# Reading a nanobody interface, edit by edit

The target is an SMI1/KNR4 family protein from Pseudomonadota.

Target sequence: MNIKSISGVAEINKGATQNELISLEVQLGNSIPSEYRTLLENANGFALKNGLIVYPTAEIFERNETFEVTEYAPGYLAIGDDSGGRAILISIEGNGVYLVDQGSMDPDEFELLSPTLSDWILQGCKLV

Starting nanobody sequence: QVQLQESGGGLVQAGGSLRLSCTTSGRTSSIVAISWFRQAPGEEREFVGAISWNGRMTYYADSVKGRFTISRDNAKNTFYLQMNSLKTEDTAVYYCAALMKGQFFEEENYPYWGQGTQVTVSS

Every structure and outcome here is a computed prediction, and none has been checked by experiment.

## The CDR2 contacts

Binder Asn54 (numbered sequentially along the chain) hydrogen-bonds to the backbone of target Gly29. What does changing asparagine 54 to tyrosine do to binding?

Decline, and the predicted drop is large. The candidate has no reliable pose, so its contacts are unknown. A bulky ring probably cannot fit where the small amide meets the target's backbone. Asn54 stays.

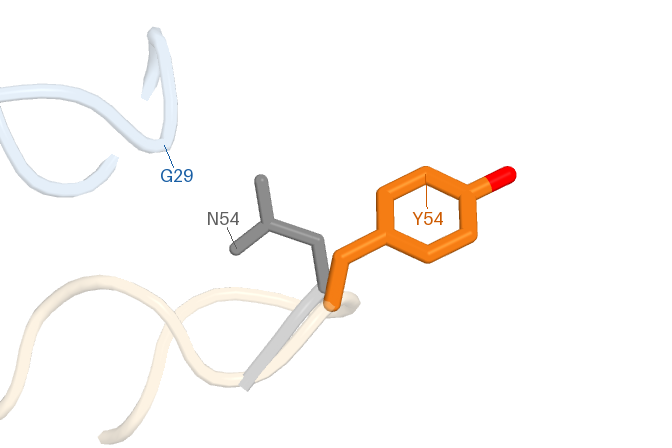
Asparagine 54 to tyrosine near target Gly29, overlaid on the earlier pose, with the old side chain gray, the new one orange and the target blue. Dashes in these pictures mark polar contacts in a single prediction; the text counts only contacts that most of the models share.

Binder Met57 rests against target Glu25, Val26, Gly29 and Asn30. Is methionine 57 to isoleucine worth making?

Probably, yes: a large gain in binding is predicted. Ile57 touches the same residues, so the contacts alone don't explain it. A stiffer, branched side chain may fit the end of this helix more snugly than flexible methionine. This candidate becomes the running best.

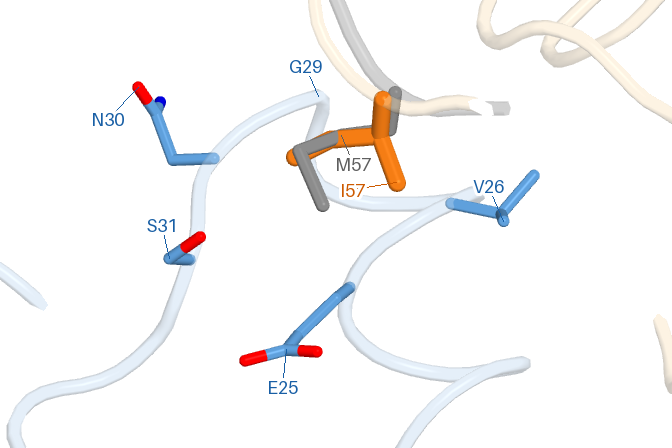
Methionine 57 to isoleucine, beside target Glu25, Val26, Gly29 and Asn30.

Binder Tyr59 leans on target Ile22. With tyrosine 59 to methionine, is binding tightened or loosened?

Greatly loosened, going by the prediction. Met59 reaches target Ile22, Ser23 and Val26, but the pose shifts. Contacts form elsewhere while others break, including that of binder Phe104 with target Ile22. The flat ring may have steadied a better arrangement, and Tyr59 is kept.

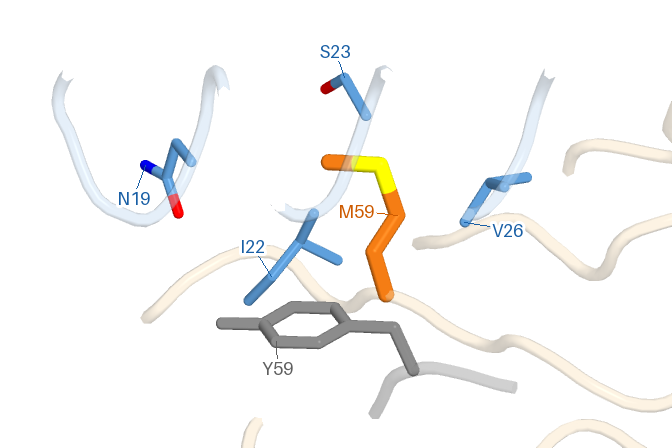
Tyrosine 59 to methionine, with target Asn19, Ile22, Ser23 and Val26.

## CDR3 along the target helix

The backbone of binder Gly102 hydrogen-bonds to target Gln27. Binder Phe104 covers target Ile22, Ser23 and Val26, and binder Phe105 meets target Asn19. With glycine 102 to alanine, phenylalanine 104 to tryptophan and phenylalanine 105 to tryptophan, does the nanobody hold on as well as before?

No, it is predicted to hold on far less well, and no convincing pose emerges. All three edits add bulk and may crowd the helix, but none can be blamed individually. All are dropped.

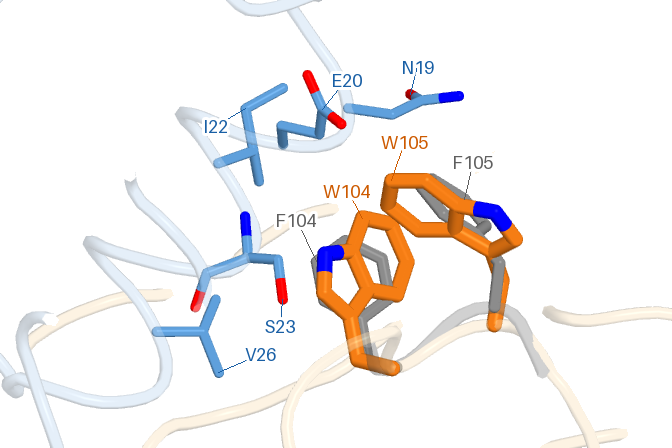
Phenylalanines 104 and 105 to tryptophan, with target Asn19, Ile22, Ser23 and Val26.

Binder Ile57 contacts target Glu25, Val26, Gly29 and Asn30. Binder Gln103 lies against target Ser23, and binder Phe104 against target Ile22, Ser23 and Val26. Would combining isoleucine 57 to leucine, glutamine 103 to aspartate and phenylalanine 104 to isoleucine give a better binder?

Yes, a better binder is predicted, and all three edits enter the running best. Leu57 loses target Val26, and Asp103 only grazes target Ser23. Ile104 gives up target Ile22 but keeps Ser23 and Val26. The backbones of binder Ile104 and Gly102 now hydrogen-bond to target Ser23, and binder Phe105 picks up target Ile22. CDR3 may sit better on the helix, though this candidate cannot show which edit is responsible.

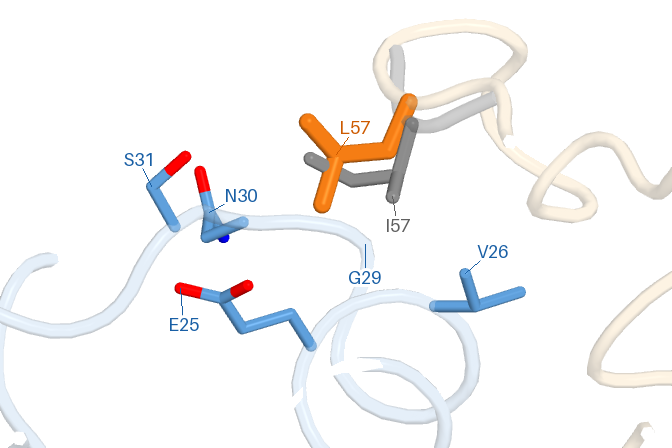
Isoleucine 57 to leucine, beside target Glu25, Val26, Gly29 and Asn30.

Binder Pro111 makes no lasting contact with the target. What effect does proline 111 to alanine have on binding?

None, or next to none, is predicted. Ala111 also stays clear of the target, which probably explains the result. The hydrogen bond from binder Gly102 to target Ser23 disappears at no evident cost. The running best keeps proline.

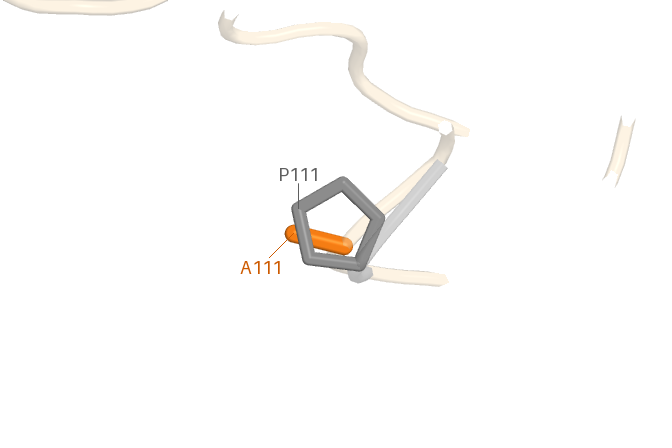
Proline 111 to alanine, with no target residue near enough to draw.

Binder Asp103 just brushes target Ser23. Is aspartate 103 to glycine worth it?

Not for binding, where no real change is expected. Gly103 is similarly peripheral, and binder Gly102 again loses its bond to target Ser23. Neither that bond nor the aspartate side chain seems to contribute much. Asp103 remains.

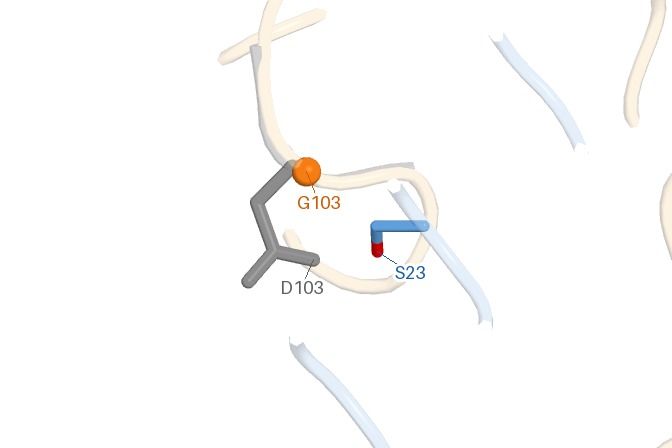
Aspartate 103 to glycine, next to target Ser23.

## Around target Val26 and Gly29

Binder Asn54 nestles against target Gly29 and hydrogen-bonds to its backbone. Does asparagine 54 to threonine tighten or loosen binding?

It loosens it, by the look of the model. Thr54 hardly reaches Gly29, and the hydrogen bond is gone. Threonine is polar too, but probably too short. Together with the tyrosine result, this suggests that the site needs asparagine's particular reach and geometry. Asn54 is retained.

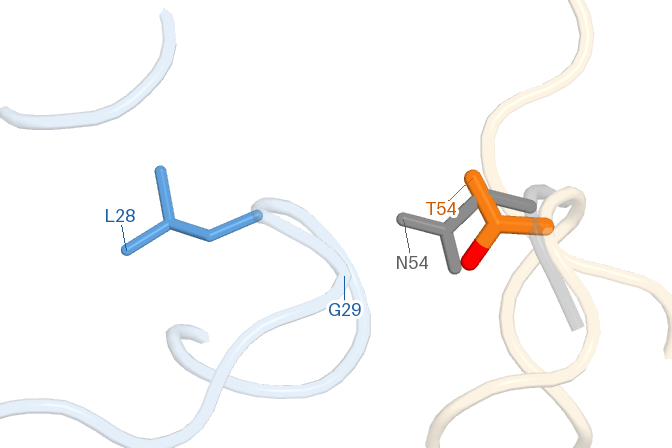
Asparagine 54 to threonine, with target Leu28 and Gly29.

Binder Ser52 touches target Val26, binder Leu57 meets target Glu25, Gly29 and Asn30, and binder Met100 skims target Phe61. After serine 52 to tryptophan, leucine 57 to tyrosine and methionine 100 to glutamate, does the nanobody still grip as well?

No, its predicted grip is much weaker, and it cannot be placed on the target with confidence. Two large rings may overfill the space beside CDR2, although the new charge could also matter. None of these edits is carried forward.

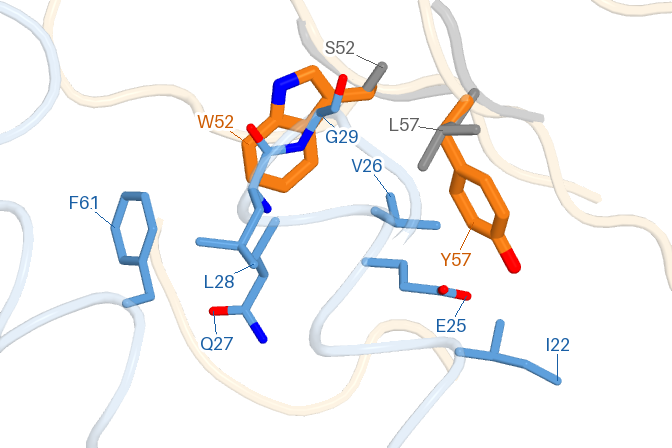
Serine 52 to tryptophan and leucine 57 to tyrosine, overlaid on the earlier pose near target Glu25, Val26, Gly29 and Phe61.

Binder Ser52 sits against target Val26. Would ordering serine 52 to glycine get you a better binder than the running best?

No, a worse one is predicted. Gly52 scarcely meets Val26, and binder Asn54 loses both its packing and its hydrogen bond with target Gly29. Binder Asp103 replaces Gly102 as a hydrogen-bond partner of target Ser23. Serine's small side chain may help hold CDR2 in position, and it stays.

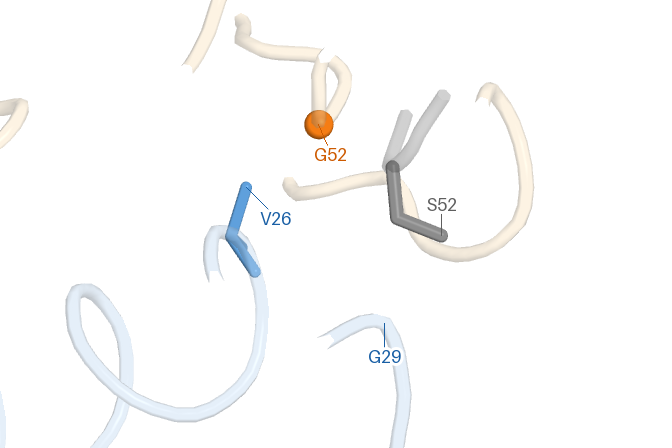
Serine 52 to glycine, with target Val26 and Gly29.

Binder Ile104 presses on target Ser23 and Val26, with a backbone hydrogen bond to Ser23. What verdict describes the effect of isoleucine 104 to arginine on binding?

Decline, according to the prediction. Arg104 keeps only a glancing contact with Ser23. The pose shifts, bringing binder Val32 and Ala33 onto target Val26 while binder Ser52 leaves it. A long, charged side chain probably suits this nonpolar patch poorly, and the edit is set aside.

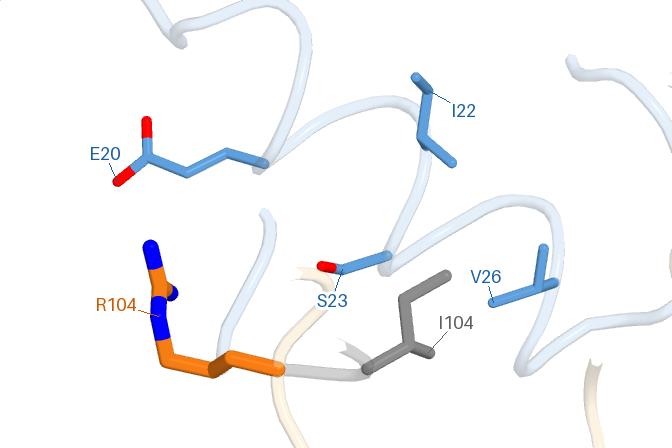
Isoleucine 104 to arginine, with target Glu20, Ile22, Ser23 and Val26.

## Where the target helix becomes a loop

Binder Leu57 lies against target Glu25, Gly29 and Asn30. Is leucine 57 to isoleucine worth making?

Probably so, since binding is predicted to improve. Ile57 keeps those contacts and regains target Val26, although binder Gly102 lets go of target Ser23 and binder Phe105 of target Ile22. Methionine also reached Val26, so isoleucine's advantage probably involves its shape, which branches close to the backbone. The result also suggests that the earlier three-edit gain came from CDR3, in spite of the leucine. This candidate is the new running best.

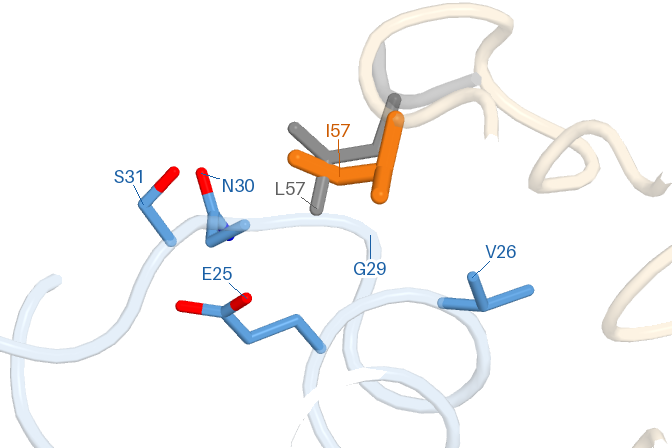
Leucine 57 to isoleucine, beside target Glu25, Val26, Gly29 and Asn30.

Binder Arg56 hydrogen-bonds to target Asn30. With arginine 56 to glutamine, is binding tighter or looser?

Seemingly neither, as modelled. Gln56 loses the bond and only brushes target Gly29. A hydrogen bond can be worth little when water can replace it, which may be the case here. The running best keeps Arg56.

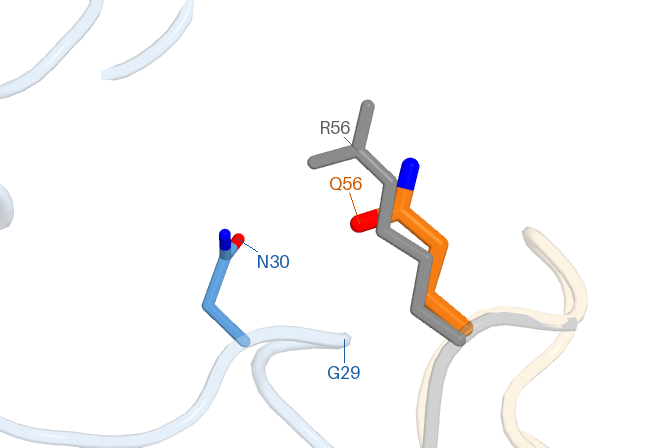
Arginine 56 to glutamine, with target Gly29 and Asn30.

## The helix face at target Ser23 and Val26

Binder Ile104 covers target Ser23 and Val26 while its backbone bonds to Ser23. With isoleucine 104 to asparagine, does the nanobody hold the target as well as before?

No, it is expected to hold far less well. Asn104 preserves the backbone hydrogen bond but loses the packing. Among other changes, binder Phe105 trades target Asn19 for Ile22, and binder Asp103 comes close to the like charge of target Glu20. As with arginine, lost nonpolar contact is a likely cause. Ile104 stays.

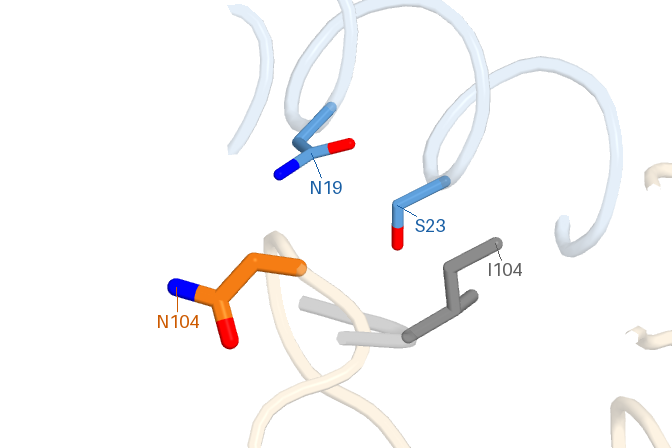
Isoleucine 104 to asparagine near target Asn19 and Ser23, with the old binder overlaid on the new pose.

In CDR1, binder Ala33 makes only faint contact with target Val26. Would alanine 33 to tyrosine give a better binder?

No, a much worse one is predicted, with no dependable pose to inspect. A faint contact need not mean spare room, and the gap is probably too narrow for a ring. Ala33 is kept.

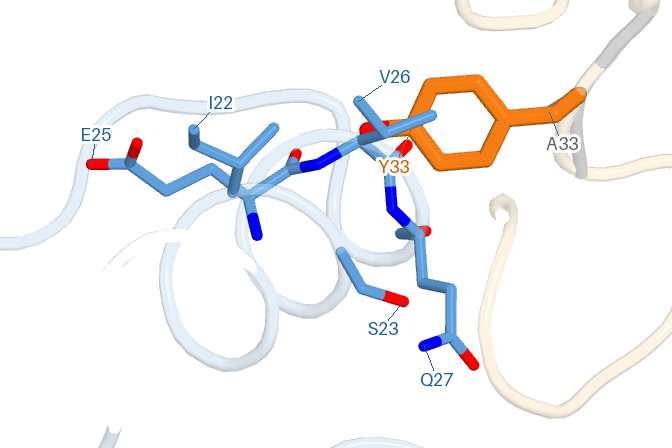
Alanine 33 to tyrosine, overlaid on the earlier pose near target Ile22, Ser23, Glu25, Val26 and Gln27.

## The whole interface

The best design overall carries methionine 57 to isoleucine, glutamine 103 to aspartate and phenylalanine 104 to isoleucine. It is predicted to bind far better than the start, with a confidently modelled interface.

Final nanobody sequence: QVQLQESGGGLVQAGGSLRLSCTTSGRTSSIVAISWFRQAPGEEREFVGAISWNGRITYYADSVKGRFTISRDNAKNTFYLQMNSLKTEDTAVYYCAALMKGDIFEEENYPYWGQGTQVTVSS

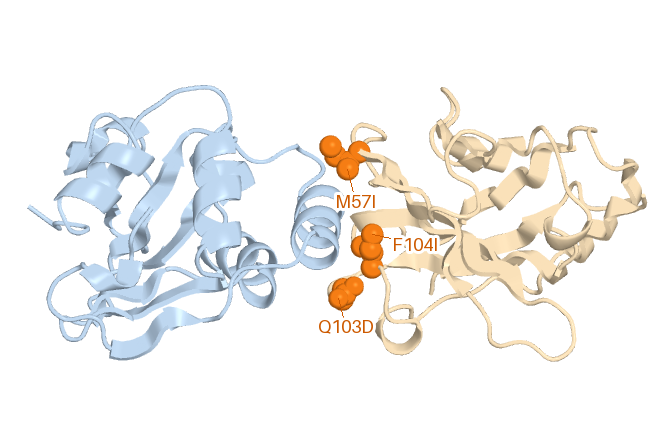
The final complex, with the target pale blue, the binder pale orange and the side chains that differ from the start as orange spheres.

The predictions favor compact, nonpolar side chains around target Val26. Isoleucine at binder position 57 covers the end of the helix, while isoleucine at 104 lies across target Ser23 and Val26. They also favor a small serine at binder position 52, asparagine at 54 to bond with the backbone of target Gly29, and tyrosine at 59 against target Ile22.

Other contacts complete the modelled interface, though no candidate tests them alone. Binder Val32 touches target Gln27 and Phe61, binder Lys101 meets target Phe61 and forms a salt bridge with Glu62, binder Gly102 hydrogen-bonds to target Gln27, and binder Phe105 rests on target Asn19. Binder positions 56, 103 and 111 tolerate the edits tried.

The predictions argue against large rings at binder positions 33 and 54, polar or charged side chains at 104, trimming 52 or 54, and replacing the ring at 59 with methionine. On this target, they favor a close fit over added bulk.